Editing an antibody Fv against an ArsR/SmtB family transcription factor

The target is an ArsR/SmtB family transcription factor from Bacillaceae.

Target sequence: MNTNSVLSNTLKTLQDPIRIKIIEILHSEFERREFISTKEEAINGFCPMDIAKILNEENYGVSNTKLSYHLKELRENQFIHLAKDGKRHFYVLKREGFDVLSNWMKQIYSG

Starting heavy (HC) and light (LC) variable domains, each numbered sequentially: VH: QVQLVESGGGVVQPGRSLRLSCAASGFTVYNYSMHWVRQAPGKGLEWVALIYKFIKVKYYSDSVKGRFTISRDNSKNTLYLQLKSLRPDDTAVYYCVGSRRVSRDDYYVHWGQGTLVTVSS VL: DIQMTQSPSSLSASIGDRVTITCRASRHISKFLNWYQHKPGRAPKLLIYEASRLQAGVPSRFSGSGSGTDFTFTISSLQPEDFATYYCQQIGRSSGAFGGGTKVDIK

Computed backbone of the complex, before any changes:
């Protein structure tokens, strides 16, 4: 896998203001919880409806189709993963997408 | 050097309104979950309100819901509490509190010095 | 709607004593509980977060344990500077209820 290609995709994913806000929405809950590690903690995560409501409050006006596209881009680039508890679907942050950027920055300053 | 400085407290009559401010320095309020906590004379600590970091999600204790409004102004790095329809049992020292977890091992909580609100007839 | 029941409301102890304070939540709160020390004329100081994690700069004689509904805070060997009121606080998605406090007096 080409390291520059992976980094380029990561940066392309993060350039979109709506995707940045989705990450911030998911991180706003992180303060009260670690990355979700139990079924009970997972049930209290943000579902797509929660994310849509908060985006509207933040004046981003995103359709369901566009929200689905943004969530797909974030998921495919390792920033979020979909967790399930029975019928409930919710999103949690993943470390892997952020590590691509942080590892590259470390190389620039350290190397 | 992190600092939270509350202001706007004072003596007011029941039914009146007051606005508390909390100026932050050494950190950005946008990045913190911000709370108001109060302590009535001779009583314990009581949580009052919360605004989430990054987003405008807000919660209130039942004792103040509908009367108090928490907000922040990111350009002034300042948290606010609007107190309406004040009652004598709202008399307390009001603290501004900011909390942030960066990682499992990095947790920050900062408290201000408090500002006194006295509601008396 | 979470109620935090903290006990005892006060206690007296000698320097060197082991001091134990408990909090009980009215429903399951996992490990989302903080412990604070509060001295007159000062802002509360965070000692323990996530039920058992010691905050940086806090002496190791302070500890916490528990999960679910029953939580314990311990001072292993009481020092003169530990005279204070101690509070537990539930940290929830939409609330932050405090226990009633425990005043620790040193003989």
């Amino acid at each position: 896998m080409n390291t520059n290609s992976v980094l380029s995709n990561t940066l392309k994913t993060l350039q979109d203001p709506i995707r940045i806000k989705i990450i911030e929405i998911l991180h706003s809950e992180f303060e009260r919880r670690e990355f979700i590690s139990t079924k009970e903690e997972a049930i209290n995560g943000f579902c797509p409806m929660d994310i849509a409501k908060i985006l509207n409050e933040e004046n981003y006006g995103v359709s369901n189709t566009k929200l689905s596209y943004h969530l797909k881009e974030l998921r495919e680039n390792q920033f979020i993963h979909l967790a399930k508890d029975g019928k409930r679907h919710f999103y949690v942050l993943k470390r892997e997408g952020f590590d691509v950027l942080s590892n590259w920055m470390k190389q620039i300053y350290s190397g | 050097q992190v600092q939270l400085v509350e202001s706007g407290g004072g003596v007011v009559q029941p039914g009146r309104s007051l606005r508390l401010s909390c100026a932050a320095s050494g950190f950005t309020v946008y990045n913190y979950s911000m709370h108001w906590v109060r302590q009535a004379p001779g009583k314990g600590l009581e949580w009052v309100a919360l605004i989430y970091k990054f987003i405008k999600v807000k919660y209130y204790s039942d004792s103040v819901k509908g009367r108090f409004t928490i907000s922040r102004d990111n350009s002034k790095n300042t948290l606010y509490l609007q107190l309406k329809s004040l009652r004598p049992d709202d008399t307390a020292v009001y603290y501004c509190v900011g909390s942030r977890r960066v990682s499992r091992d990095d947790y920050y909580v900062h408290w201000g010095q408090g500002t006194l609100v006295t509601v008396s007839s | 709607d979470i109620q935090m029941t903290q006990s005892p409301s006060s206690l007296s102890a000698s320097i060197g004593d082991r001091v134990t304070i408990t909090c009980r939540a009215s429903r399951h709160i996992s490990k989302f509980l903080n412990w604070y020390q509060h001295k007159p004329g000062r802002a509360p100081k965070l000692l323990i977060y996530e039920a058992s994690r010691l905050q940086a700069g806090v002496p190791s004689r302070f500890s916490g344990s528990g999960s679910g509904t029953d939580f314990t805070f311990t001072i292993s060997s009481l020092q003169p500077e530990d005279f204070a009121t101690y509070y537990c606080q539930q940290i929830g998605r939409s609330s932050g209820a405090f226990g009633g406090g425990t005043k620790v007096d040193i003989k």

Every structure and outcome here is a computed prediction, not a laboratory measurement.

With HC Y30D + HC V57P + LC R93S, the predicted grip on the target loosens sharply. No reliable pose emerges, so only the old contacts can guide us. HC Y30 hydrogen-bonds to target K21 and E24, HC V57 rests against target I54, and LC R93 forms a salt bridge with target E29. Aspartate may be repelled by E24, proline may distort its loop, and serine cannot make the salt bridge.

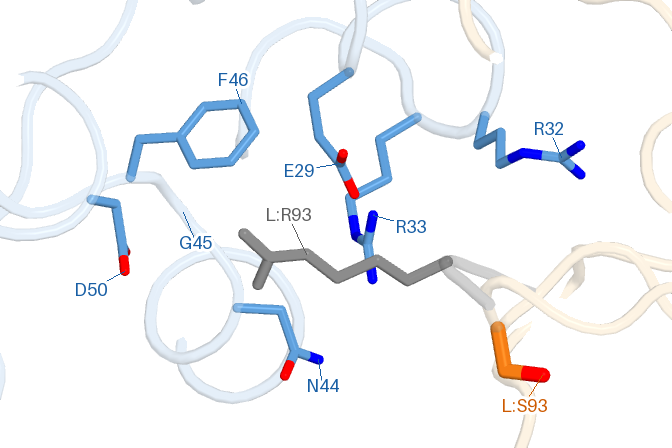
LC R93S laid onto the earlier pose near target E29, N44 and F46, with the old side chain gray, the new one orange and target residues blue. In every panel, a dashed line is a polar contact in that particular model; a bond that most other predictions lack is treated as absent in the text.

Once HC K53S + HC F54M + HC S99Y are introduced, the predicted interaction stays about the same. The pose shifts, HC S53 gives up the hydrogen bond to target H27, and HC Y99 loses the one to target E31. HC M54, however, keeps phenylalanine's packing against target E24 and H27 and its backbone hydrogen bond to target K21. A long nonpolar side chain seems able to replace the ring.

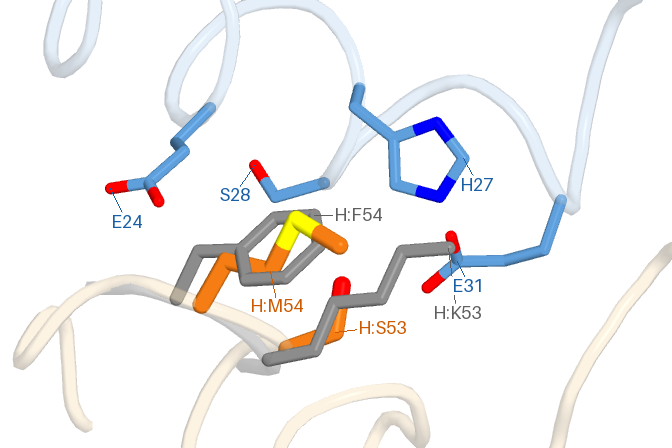
HC F54M and HC K53S beside target E24, H27, S28 and E31.

The binder bearing HC F54I + HC R101F + HC R104E + LC S95M is predicted to fall far short of the best design so far, which is still the starting one. Its placement is uncertain. Both arginines originally form salt bridges with target E34, so the edits remove those attractions and may add repulsion. Branched isoleucine could also fit poorly against target E24 and H27.

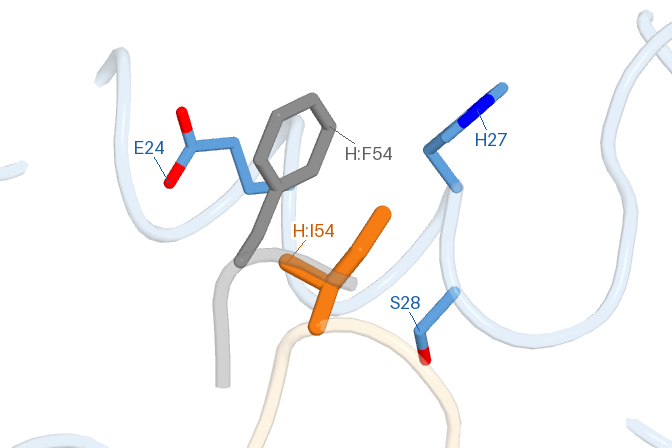
HC F54I near target E24, H27 and S28.

With HC S33R + HC Y52T, the binder is expected to engage the target far less readily. Again there is no dependable pose. HC S33 originally hydrogen-bonds to target E31, while HC Y52 lies against target S28 and E29. Arginine might seem a natural partner for glutamate, but it needs much more room than serine, and threonine may be too small to cover tyrosine's patch.

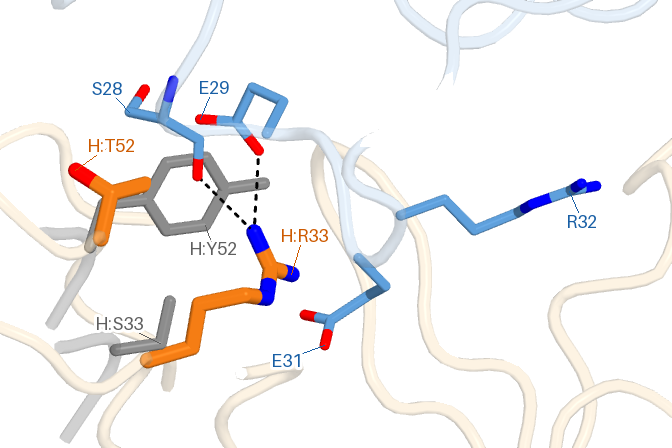
HC S33R and HC Y52T near target S28, E29, E31 and R32.

All told, the HC Y30E + HC Y52K + LC H28Q + LC F32R variant is predicted to bind more weakly. It cannot be placed with confidence. The edits disturb hydrogen bonds from HC Y30 to target K21 and E24, from HC Y52 to target E29, and from LC H28 to target E40. LC F32 originally packs against target R32 and R33, where another arginine could be repelled.

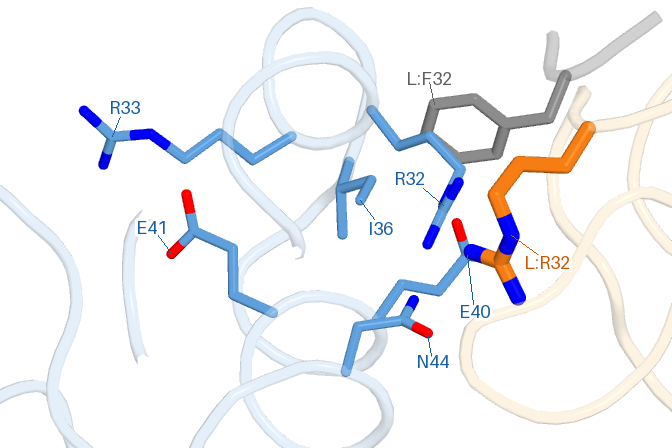
LC F32R near target R32, R33, E40 and E41.

If you make HC Y30A + HC L50Q + HC F54N, predicted binding goes down steeply. No convincing pose remains. HC L50 only grazes target R32, but the two aromatic residues both engage the helix around target K21 and E24. Alanine cannot make tyrosine's hydrogen bonds and asparagine offers little nonpolar surface, so this patch plausibly loses its support.

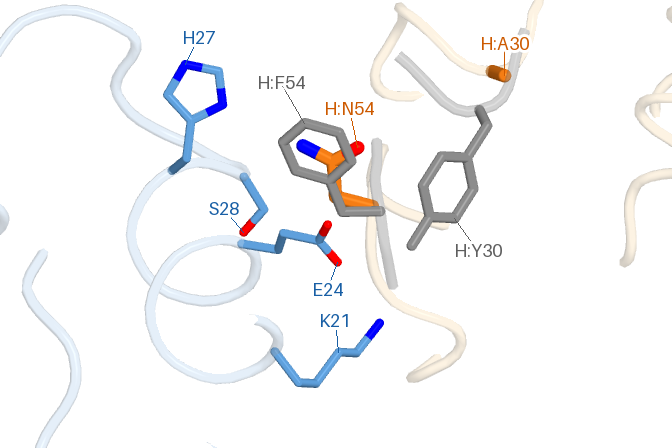
HC F54N and HC Y30A near target K21, E24, H27 and S28.

With HC Y52L alone, the modelled grip tightens. Leucine still packs against target S28 and E29, although tyrosine's hydrogen bond to E29 disappears, as does the salt bridge from LC R93 to that residue. Those polar contacts are apparently dispensable here, and a medium-sized nonpolar side chain may simply fit better. This becomes the best design so far, and HC L52 carries forward.

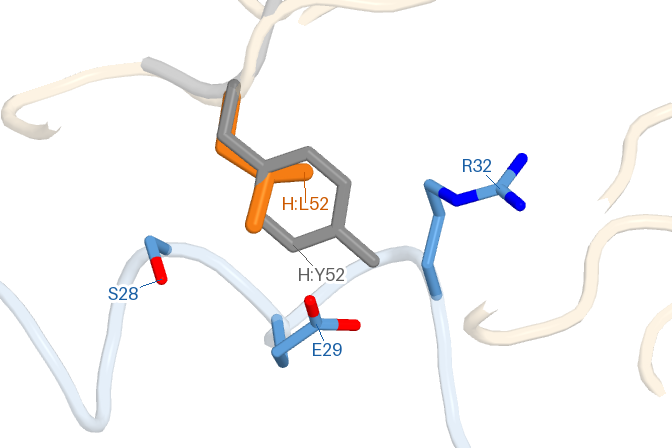
HC Y52L beside target S28, E29 and R32.

Once HC S99E + LC F32Y + LC S95P are introduced, the computed interaction persists largely unaltered. HC E99 trades a hydrogen bond to target E31 for packing there and a salt bridge to target R32, while HC K53 gains a salt bridge to E31. LC Y32 lies against target R33 as phenylalanine did, and LC P95 loses a backbone hydrogen bond to target R32. Gains and losses may cancel, and the edits are not kept.

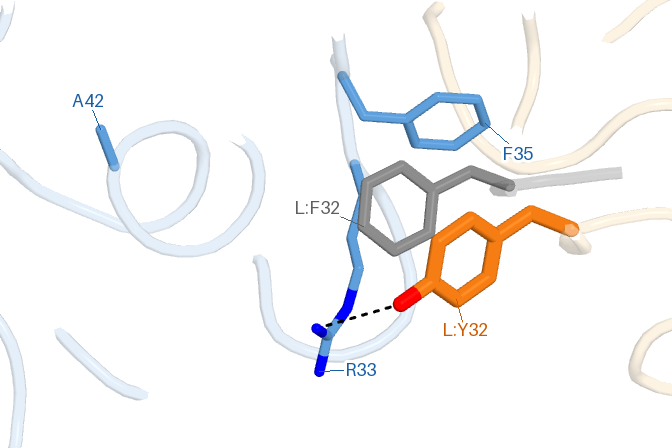
LC F32Y near target R33, F35 and A42.

The binder bearing HC S33N + HC F54N is predicted to do far worse than the best design so far. It has no trustworthy pose. Asparagine may not reproduce serine's hydrogen bond to target E31, or phenylalanine's packing on target E24 and H27. Both designs containing HC F54N fare badly, which casts suspicion on that edit without isolating it.

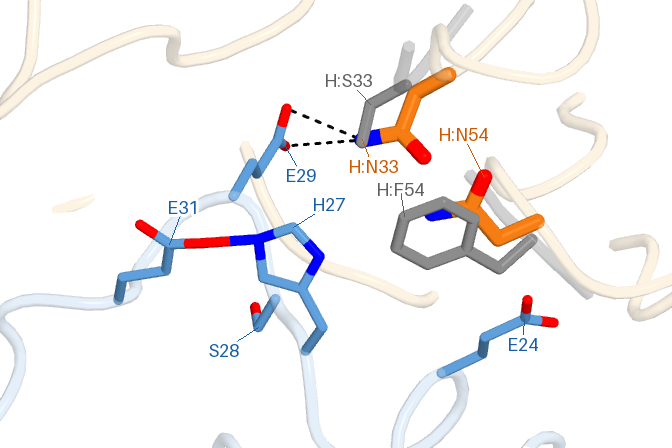
HC F54N and HC S33N near target E24, H27, S28 and E31.

With HC V57T, the binder is expected to engage the target much as before. Valine packs against target I54, whereas the similarly shaped but more polar threonine only brushes I54 and target E57. Valine's packing therefore seems to contribute little, and the edit is left behind.

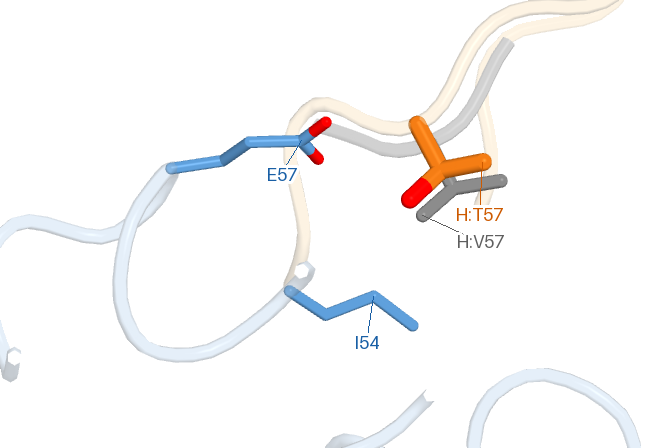
HC V57T beside target I54 and E57.

All told, the HC L52D + LC I29T + LC F32S variant binds more weakly in the prediction. HC D52 hydrogen-bonds to target S28 but brings a negative charge close to target E31. The pose shifts, and HC S33 and HC S99 both lose their hydrogen bonds to E31. LC S32 gives up the packing on target R33, while LC position 29 makes no lasting contact either way. Charge repulsion and the missing ring are both plausible causes.

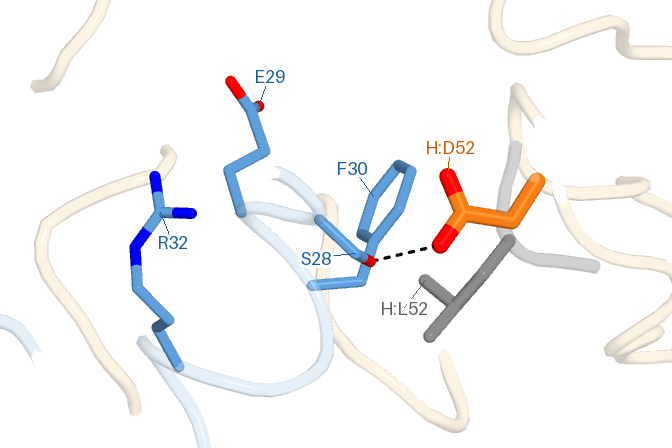
HC L52D near target S28, E29, F30 and R32.

If you make HC L50I + HC L52V + HC V57I + HC S99R, predicted binding goes down. HC I50 no longer grazes target R32, HC I57 keeps the packing on target I54, and the shorter HC V52 reaches target S28 but not E29. HC R99 forms a salt bridge with target E31, yet hydrogen bonds from HC S33 to E31 and from HC Y30 to target K21 vanish. A new salt bridge need not pay for disturbances around it.

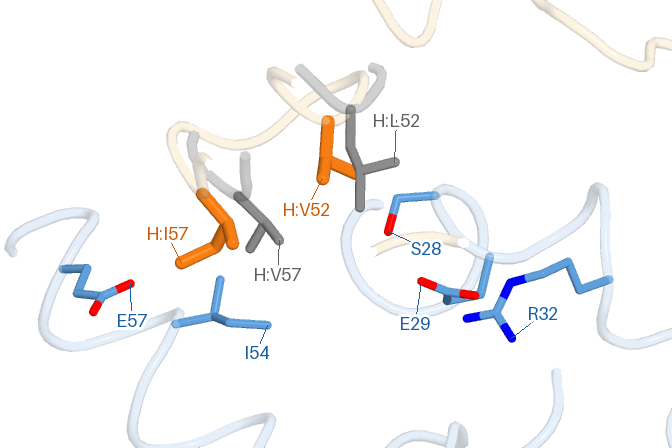
HC L52V and HC V57I near target S28, E29, R32, I54 and E57.

With HC V57R + LC R93P, the predicted grip tightens. HC R57 preserves the packing on target I54 and adds a salt bridge to target E57, despite approaching the positive target K53. LC P93 packs against target E29 and R32, where the arginine had been only loosely engaged. Elsewhere, LC K31 gains a salt bridge to target E41 and HC S33 loses its hydrogen bond to target E31. Either edit could account for the gain, and both carry forward in the new best design so far.

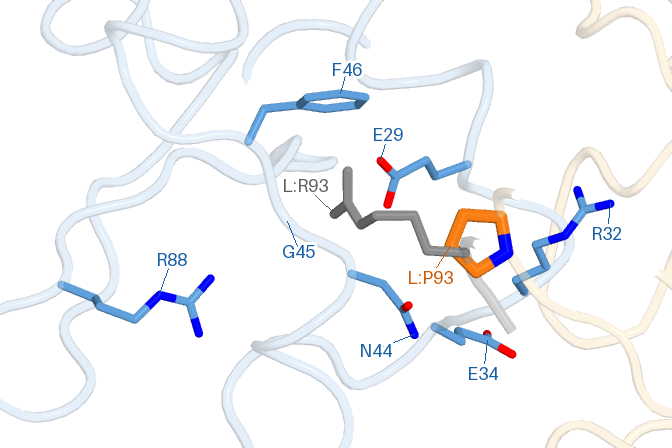
LC R93P near target E29, R32, N44 and F46.

Once HC S33R + HC V102L + HC S103H + LC G92T are introduced, the modelled interaction weakens. HC R33 only skims target E31. The other, larger replacements lose the light contacts their predecessors made with target F30, E34 or R32. LC F32 gains packing on target F35, but the hydrogen bond from HC S99 to target E31 and the salt bridge from LC K31 to target E41 disappear. The extra bulk may keep the loops from settling.

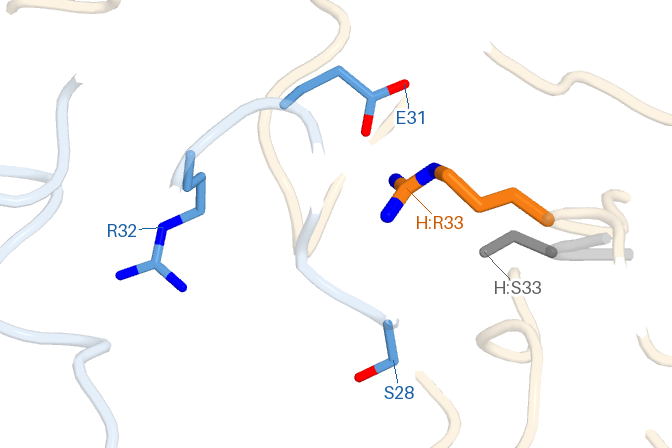
HC S33R near target S28, E31 and R32.

The binder bearing HC I55L + HC R100S + LC F32Y is predicted to outperform the best design so far. The pose shifts. HC L55 retains target S28 and E58 but leaves I25 and I54, and HC S100 drops a marginal contact with target E31. The ring at LC 32 moves from target R32 and E41 onto F35, which LC P93 now touches too, and HC K53 gains a salt bridge to target E31. Covering the nonpolar F35 may explain the benefit, though LC F32Y brought no net gain with its earlier companions. All three edits carry forward.

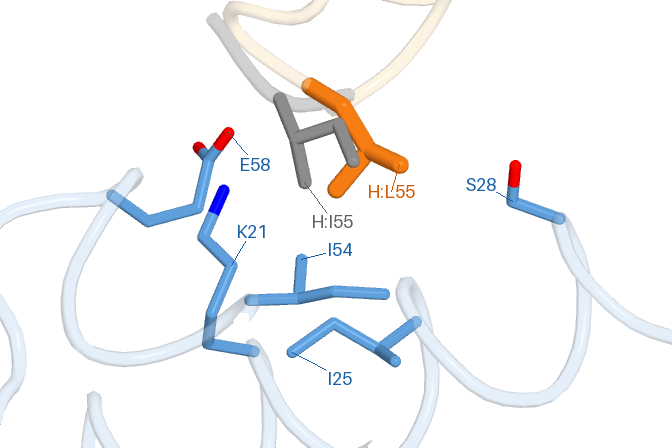
HC I55L near target I25, S28, I54 and E58.

With HC K56N + HC S99E + HC R101G + LC G96W, the binder is expected to engage the target more readily. HC N56 keeps the backbone hydrogen bond to target E58 but loses lysine's packing there. HC G101 just reaches target E31, and neither HC E99 nor LC W96 holds a steady contact. These contacts do not explain the gain, although an adjustment of the CDR-H3 loop might, since HC V102 now packs on target F35. All four edits are kept.

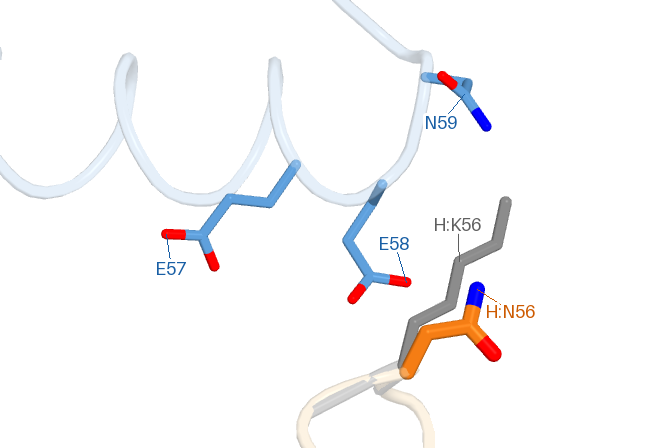
HC K56N near target E57, E58 and N59.

This last design is the best overall, with a confidently modelled interface and predicted binding far stronger than at the start. It carries HC Y52L + I55L + K56N + V57R + S99E + R100S + R101G, and LC F32Y + R93P + G96W.

Final sequences: VH: QVQLVESGGGVVQPGRSLRLSCAASGFTVYNYSMHWVRQAPGKGLEWVALILKFLNRKYYSDSVKGRFTISRDNSKNTLYLQLKSLRPDDTAVYYCVGESGVSRDDYYVHWGQGTLVTVSS VL: DIQMTQSPSSLSASIGDRVTITCRASRHISKYLNWYQHKPGRAPKLLIYEASRLQAGVPSRFSGSGSGTDFTFTISSLQPEDFATYYCQQIGPSSWAFGGGTKVDIK

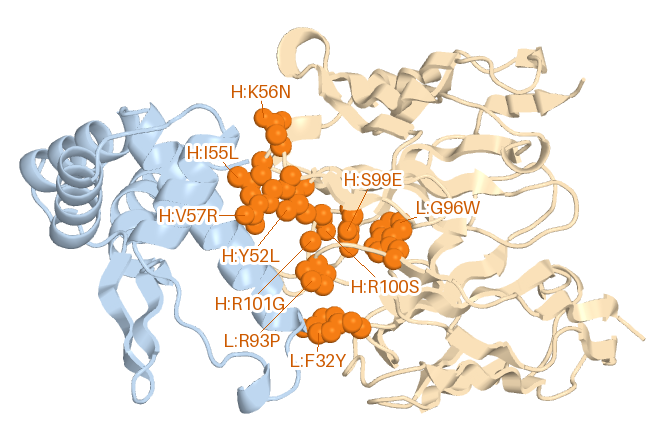
The whole final complex, with the target pale blue, the binder pale orange and side chains that differ from the start as orange spheres.

The predictions favor a binder that covers the target helix from K21 to F35 and reaches across to I54, E57 and E58. At one end, they favor tyrosine at HC 30 to hydrogen-bond with target K21 and E24, and phenylalanine at HC 54 to pack against target E24 and H27, with methionine apparently tolerated. Leucine is the preferred residue at HC 52. In the final model, HC K53 engages target H27 and E31, and HC S103 also hydrogen-bonds to E31. Target F35 is covered by the largely nonpolar surfaces of HC V102, LC Y32, LC I91 and LC P93. On the other helix, HC R57 supplies both packing on target I54 and a positive charge for E57, while HC L55 and the backbone of HC N56 meet target E58.

The predictions disfavor designs with acidic residues at HC 30 or HC 52, asparagine or isoleucine at HC 54, larger side chains at HC 33, or no aromatic ring at LC 32. Those edits all came in combinations, so each caution is an inference. Overall, the models favor well-fitted packing and a few suitably placed charges over simply adding salt bridges.